Scientist: The target is an ANR family transcriptional regulator from Rhodococcus, possibly just one domain of it: MGYYTDRLNKKRAKASQERQIGHAQSARKHVKEEADHWRKEAEHAAATGQYDYAIECWNMVAAMNDAYAGATHEILLRRKAMGY

The starting design is an 86-residue minibinder: MKSKKRRRKKKISKIIAEIIRKQKEAAELLEEMRNSKEMPPEIENEFSEAAQEIIDLWDEIFDIIDPDDDEDVDILLEILRRFRRR

Structure prediction before any mutation:
């Protein structure tokens, strides 16, 4: 009885980790795309003399870089938690 | 097995050091842009390159980390602690 309950709980925990990894992978990809978007927006803003806005866009690039690091860490830590 | 593991750990350590160095460089460039009245194109380009290099370095970490090697994951946790302190 304990053996089968333990096996089921492990299966549920593994499935939960896989779902969270999928969410983090999607977030990682999205954040990389957003960094590219804000870089292009910053370059356009600077080329058109919108220097305050260009700075805001570069700040967004920095924020997306931080989010990319976080998503990368989350995926790798969750992979370890699955015992692989 | 031994020499592959040692070489991978040295590479991970080098990539981490480069991430930290590039993040400091990027932060200094961003502050320089904030202090400028007009966007200096050379500083803007340097920041853009540093920001992209940081992403590329994280991609390298992502590709090289072995989740079965606790020492690799410990290095990753050390990086996370540094980011949370800042």
């Amino acid at each position: 009885m304990g053996y089968y309950t333990d096996r089921l709980n492990k299966k549920r925990a593994k499935a939960s980790q896989e779902r969270q990894i999928g969410h983090a992978q999607s977030a990682r990809k999205h954040v990389k795309e957003e960094a590219d978007h804000w870089r292009k927006e910053a370059e356009h803003a600077a080329a058109t003399g919108q220097y305050d806005y260009a700075i805001e866009c570069w700040n967004m690039v920095a924020a997306m870089n931080d989010a990319y690091a976080g998503a990368t860490h989350e995926i790798l830590l969750r992979r370890k938690a699955m015992g692989y | 097995m031994k020499s592959k593991k040692r070489r991978r750990k040295k590479k991970i350590s080098k990539i981490i050091a480069e991430i930290i160095r590039k993040q400091k460089e990027a932060a200094e460039l961003l502050e320089e842009m904030r202090n400028s009245k007009e966007m200096p194109p050379e500083i803007e380009n340097e920041f853009s390159e540093a920001a992209q290099e940081i992403i590329d370095l994280w991609d390298e970490i992502f590709d090289i980390i072995d989740p079965d090697d606790d020492e690799d994951v410990d290095i990753l946790l050390e990086i996370l602690r540094r980011f949370r302190r800042r």

Where do they meet?

Colleague: Along a mostly helical target surface, where the aromatics Y51, W58 and Y68 and the aliphatics V61 and L76 lie among basic residues such as R28, K32, R79 and K80. All structures and outcomes here are computed, not measured. Each step edits the binder and is compared with the reference, the best design so far.

Scientist: Take R34F, A51L and W58N. In helix 1, R34 grazes target I55. In helix 2, A51's backbone hydrogen-bonds to target N65, and binder W58 lies against target Y68, A69, T72 and H73.

Colleague: Predicted affinity decreases sharply, and no reliable pose emerges. Asparagine probably cannot replace the broad indole surface, though any of the edits could contribute.

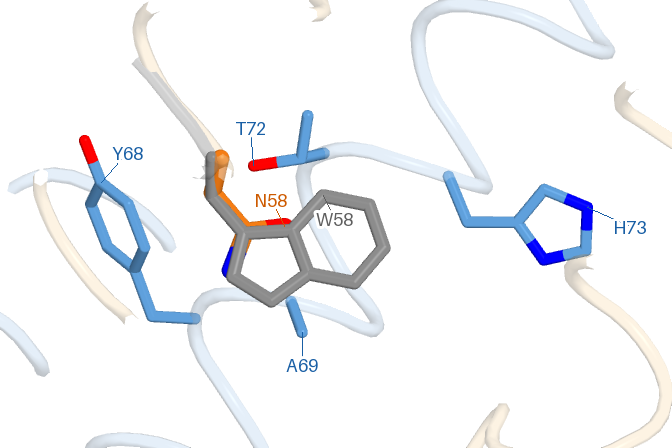
W58N beside target Y68, A69, T72 and H73, with the old side chain gray, the new one orange and target residues blue. Dashes in these pictures mark polar contacts in a single prediction; the text follows the consensus of the predictions, so the two can differ.

Scientist: What about F47Y, I55S and F83I? In helix 2, F47 touches target W58 and V61, and I55 meets target K32, N65 and Y68. F83, in helix 3, has no lasting partner.

Colleague: There is a large decrease in predicted affinity, and the binder's placement becomes uncertain. Hydroxyls at 47 and 55 may be costly to bury, but their effects aren't separated.

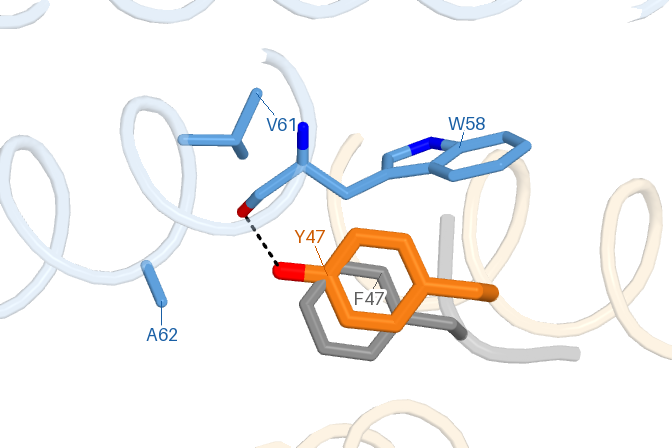
F47Y with target W58, V61 and A62.

Scientist: And S48E, L76E and L77M? S48, in helix 2, touches target W58. In helix 3, binder L76 meets target H73 and L76, and binder L77 meets target L77.

Colleague: Predicted affinity decreases steeply. E48 gains a salt bridge to target R39 but sits near the like-charged target E43. E76 loses target H73, while M77 keeps its partner. Repulsion and a charge against leucine may outweigh the bridge.

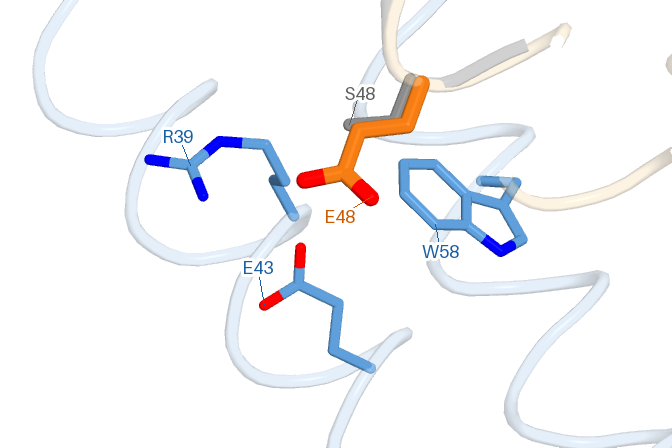
S48E with target R39, E43 and W58.

Scientist: Suppose W58N comes with F62D and D70K. Near binder W58, F62 in helix 2 contacts target R28, T72, I75, L76 and R79. D70, in helix 3, forms a salt bridge with target K80.

Colleague: Predicted affinity decreases greatly, with no dependable pose. Removing both aromatics and reversing a paired charge are all plausible causes.

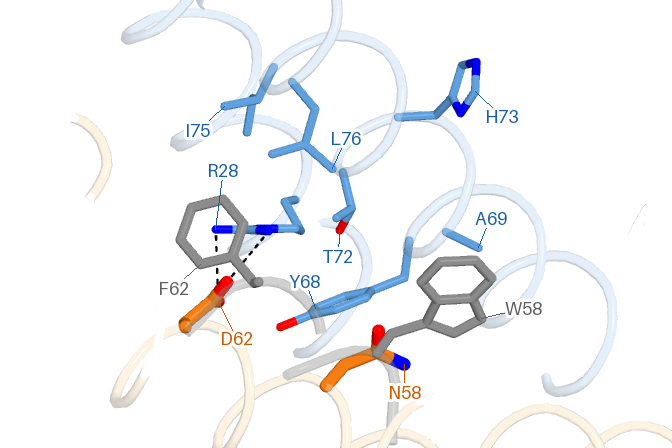
F62D and W58N with target R28, Y68, A69, T72, H73, I75 and L76.

Scientist: What does A51S do, where the backbone bonds to target N65?

Colleague: Predicted affinity is essentially unchanged, so the reference stays. The bond survives, and another small side chain apparently fits. Target H73 trades its contact with binder W58 for one with binder L77.

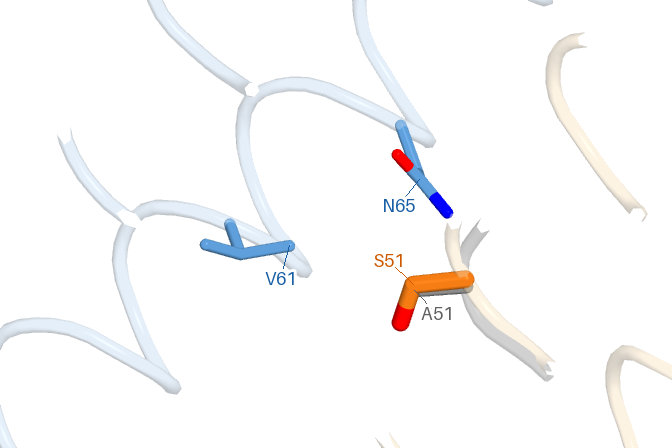
A51S with target V61 and N65.

Scientist: How about F62P, at the ring spanning target R28, T72, I75, L76 and R79?

Colleague: Predicted affinity decreases. Proline retains target T72 and makes a backbone hydrogen bond to target R79, but loses the rest. It probably covers too little surface and may disturb the helix.

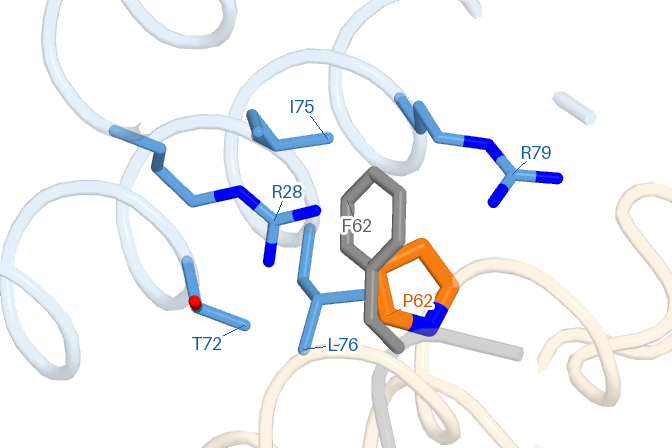
F62P with target R28, T72, I75, L76 and R79.

Scientist: E44, in helix 2, rests against target W58 and hydrogen-bonds to it. What happens with E44D?

Colleague: A steep decrease in predicted affinity follows, and the pose is unresolved. The charge is the same, so reach probably matters: aspartate is one methylene shorter.

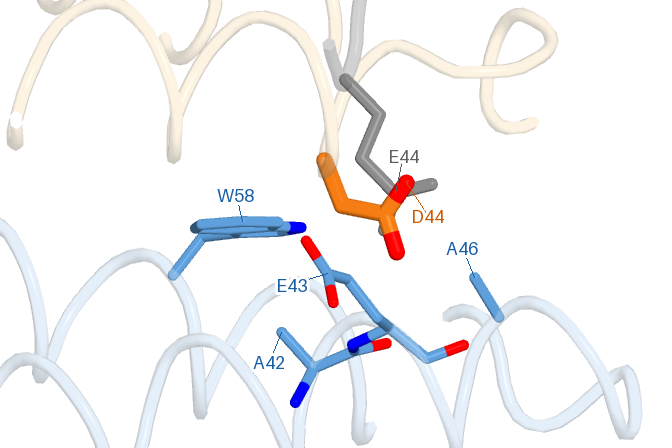
E44D, laid onto the earlier design's pose, with target A42, E43, A46 and W58.

Scientist: Consider F62W, I65Y and D68M. F62 covers the patch around target T72. In the following loop, I65 touches target L76, and D68 contacts target Y84, including a hydrogen bond between backbones.

Colleague: Predicted affinity decreases heavily. W62 loses target L76 and R79, Y65 adds a hydrogen bond to that arginine, and M68 touches target Y84 without the backbone bond. Binder D59 also stops resting on target Y68. Larger rings may crowd this region.

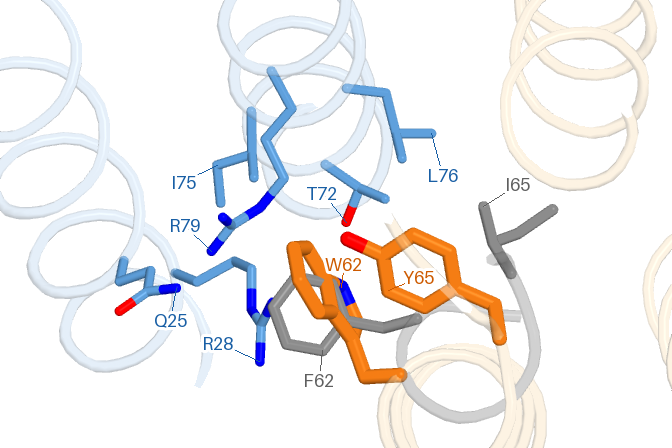
F62W and I65Y with target Q25, R28, T72, I75, L76 and R79.

Scientist: And K37P, in the loop after helix 1, where lysine just brushes target Y51?

Colleague: Here predicted affinity decreases. The faint contact persists, so contacts don't explain it. Proline might restrict the loop's shape.

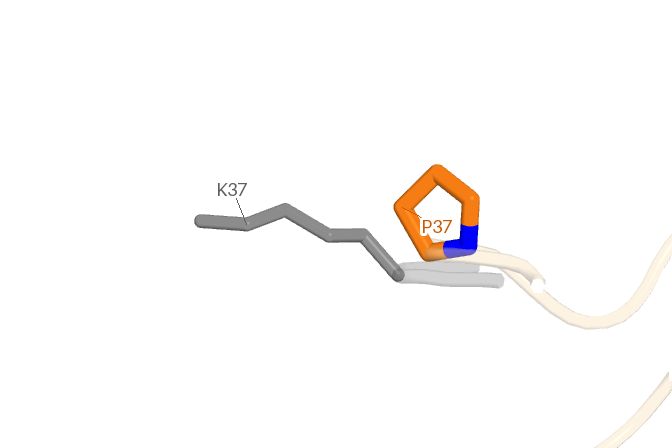
K37P, with no target residue close enough to be drawn.

Scientist: What about E44D, P67I and L77M together? E44 bonds to target W58, the loop residue P67 touches target Y84, and binder L77 meets target L77.

Colleague: The decrease in predicted affinity is large. D44 touches target W58 without the hydrogen bond. I67 meets target I75 and makes a backbone bond to target R79, and M77 adds target L76. Binder E38 loses target Y51, and binder M39 loses target A46 and A54. This fits aspartate being too short, though the other edits may contribute.

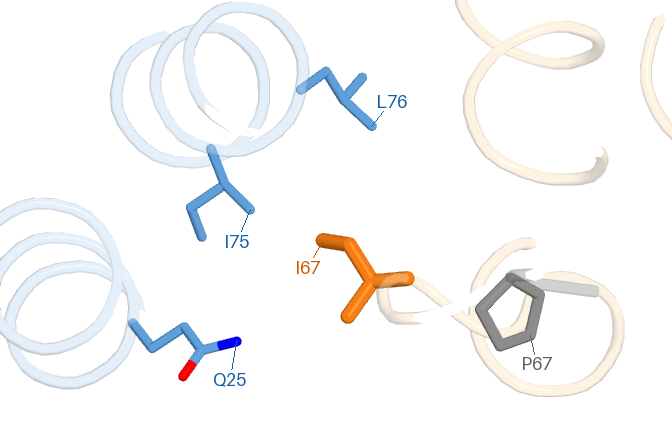
P67I with target Q25, I75 and L76, the old binder laid onto the new pose.

Scientist: How does D68N fare, at the loop residue whose backbone bonds to target Y84?

Colleague: Predicted affinity increases, and this becomes the reference. N68 has no persistent target contact, so contacts don't explain the gain. The bond to target Y84 appears dispensable.

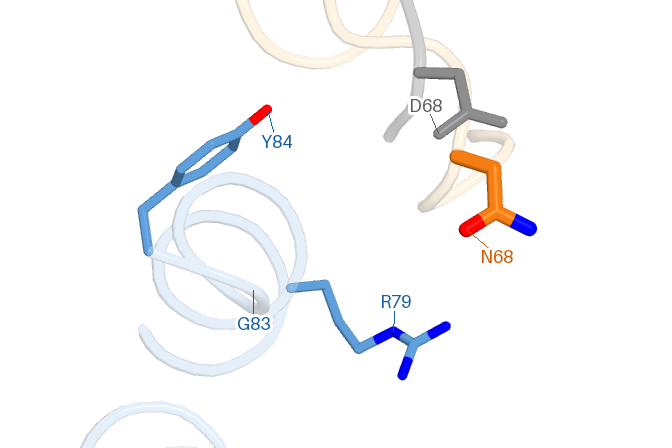
D68N with target R79, G83 and Y84.

Scientist: M33, in helix 1, leans on target W58. What does M33K do?

Colleague: Predicted affinity decreases drastically, leaving no trustworthy pose. Lysine likely brings a poorly accommodated charge into the nonpolar cluster around that ring.

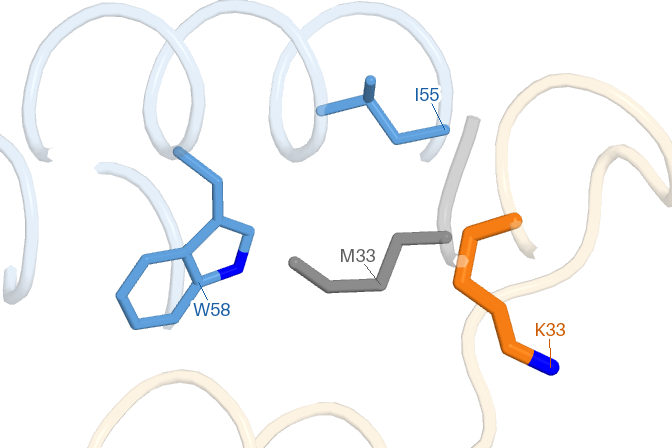
M33K with target I55 and W58.

Scientist: Take E38K, F62L and N68K. E38, in the first loop, touches target Y51. F62 now contacts target R28, T72, I75 and L76, and N68 has no regular partner.

Colleague: Predicted affinity increases, so all three edits enter the reference. K38 and L62 keep the same partners, and K68 has none. Leucine seems sufficient for that largely nonpolar patch, but the contacts don't reveal which edit helps.

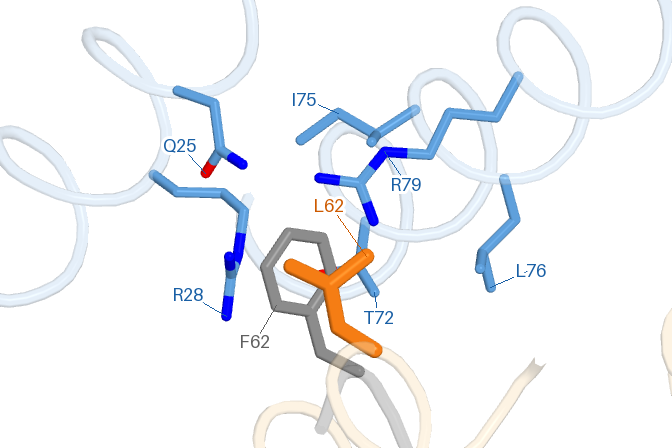
F62L with target Q25, R28, T72, I75, L76 and R79.

Scientist: And E78D, in helix 3, where glutamate makes no consistent target contact?

Colleague: Predicted affinity holds level, and the edit isn't kept. Binder L76 loses target L76, but D78 itself stays unengaged, probably explaining the tolerance.

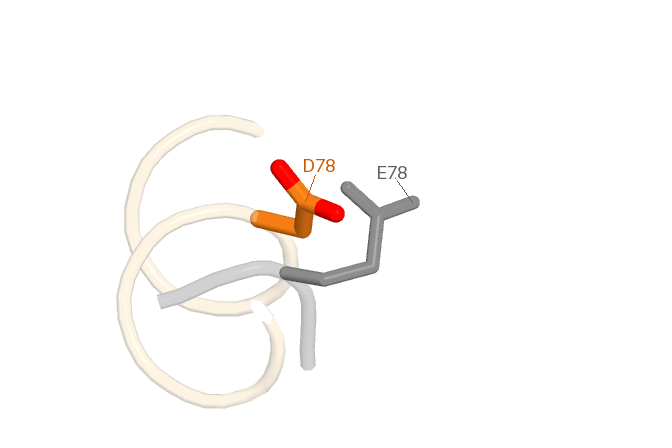
E78D, with no target residue near enough to be drawn.

Scientist: M39, in the first loop, contacts target Y51, A54, I55 and W58. What about M39V?

Colleague: There is no real change in predicted affinity, so methionine stays. Valine keeps target Y51 and I55, trading the others for target A46. Binder L30 gains target N59, and binder K68 gains target Y84. A smaller hydrophobic residue seems adequate.

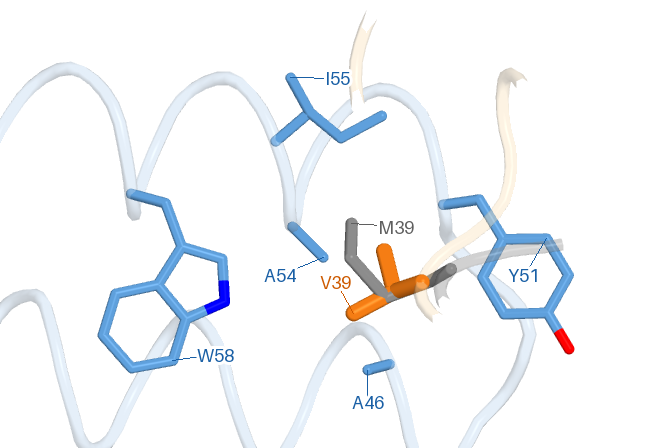
M39V with target A46, Y51, A54, I55 and W58.

Scientist: What of L77I, where the binder's leucine now touches target H73 and L77?

Colleague: Predicted affinity stays about the same, as does the reference. Isoleucine keeps only target L77, which suggests the histidine contact matters little here.

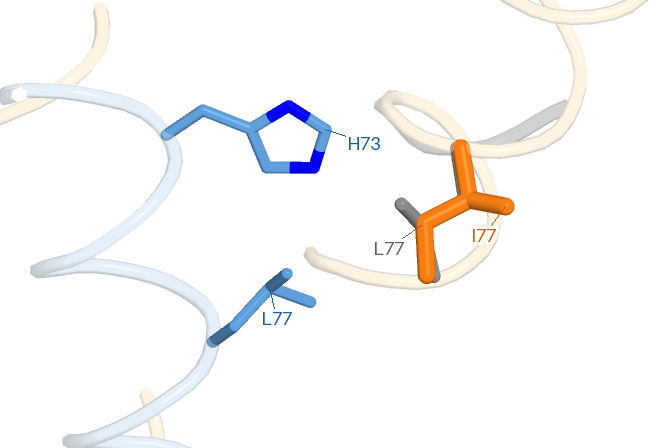
L77I with target H73 and L77.

Scientist: Suppose K37G, F47A and P67K come together. K37 skims target Y51, F47 contacts target W58, V61 and A62, and P67 now rests against target R79.

Colleague: Predicted affinity decreases sharply, and the binder adopts a different pose. A47 only grazes target L76, while G37 and K67 have no stable partners. Losing the ring may unseat the binder, though loosened loops could too.

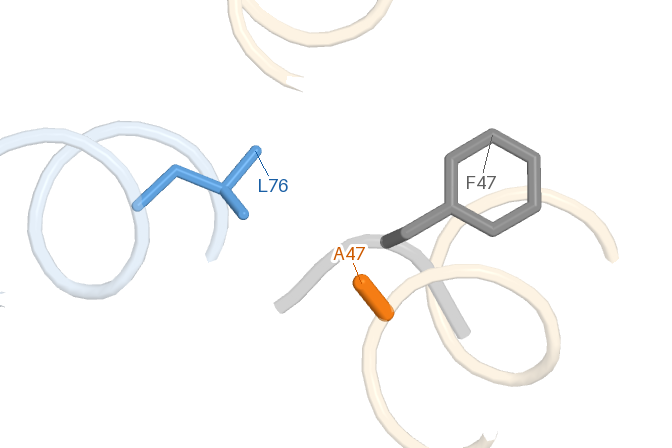
F47A with target L76, the old binder laid onto the new pose.

Scientist: And F47R alone, at that ring against target W58, V61 and A62?

Colleague: It brings a large decrease in predicted affinity. Arginine retains only target W58. Although binder S48 gains target R39, binder L30 loses target W58, E44 loses its hydrogen bond, and K38 loses target Y51. Phenylalanine probably supports this whole cluster, consistent with the losses in the variants carrying tyrosine or alanine.

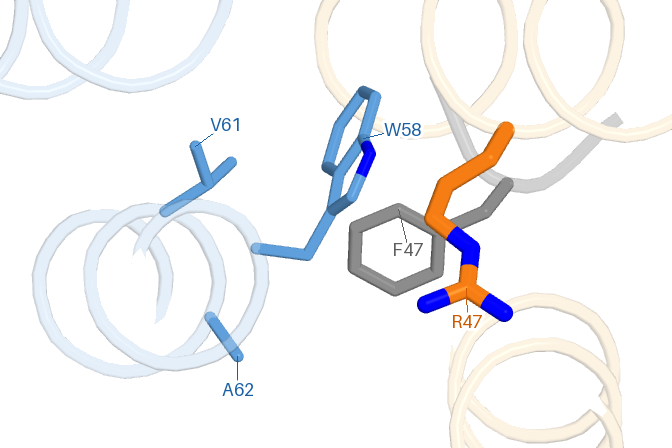
F47R with target W58, V61 and A62.

Scientist: Which design is best overall?

Colleague: The one carrying E38K, F62L and D68K, the last reached through asparagine. Its predicted affinity increases over the start, and its modelled interface is confident: MKSKKRRRKKKISKIIAEIIRKQKEAAELLEEMRNSKKMPPEIENEFSEAAQEIIDLWDEILDIIDPKDDEDVDILLEILRRFRRR

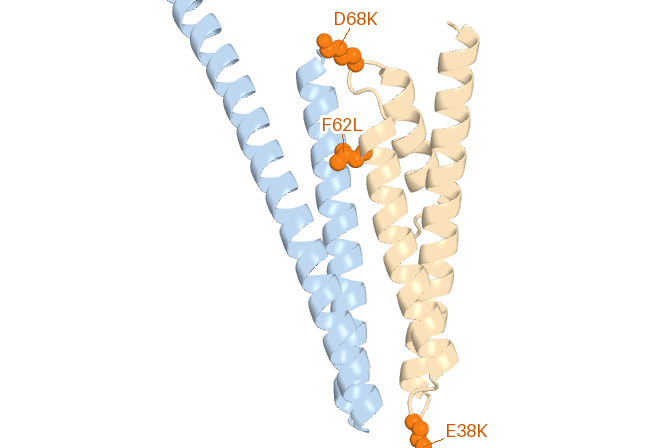
The whole final complex, with the target pale blue, the binder pale orange and side chains that differ from the start as orange spheres.

Scientist: So what does this target want from a binder?

Colleague: The predictions favor enclosing target W58 with the binder's nonpolar L30, M33 and F47, plus a glutamate at 44 long enough to hydrogen-bond. Single edits support the importance of 33, 44 and 47. Nearby, binder position 39 accepts methionine or valine, and 51 accepts alanine or serine.

Further along, they favor a hydrophobic residue at binder position 62, leucine or phenylalanine, against target T72, I75 and L76. Binder I55 and W58 rest against target Y68, though they change only alongside other edits. Binder D59 pairs with target R28 and K32, and binder D74 with target K80, but neither is tested. In helix 3, leucine or isoleucine at 77 suits target L77. At binder position 68, asparagine fares better than aspartate, and the best design has lysine.

The predictions disfavor positive charge at binder positions 33 and 47, a shorter acid at 44, and proline at 37 or 62.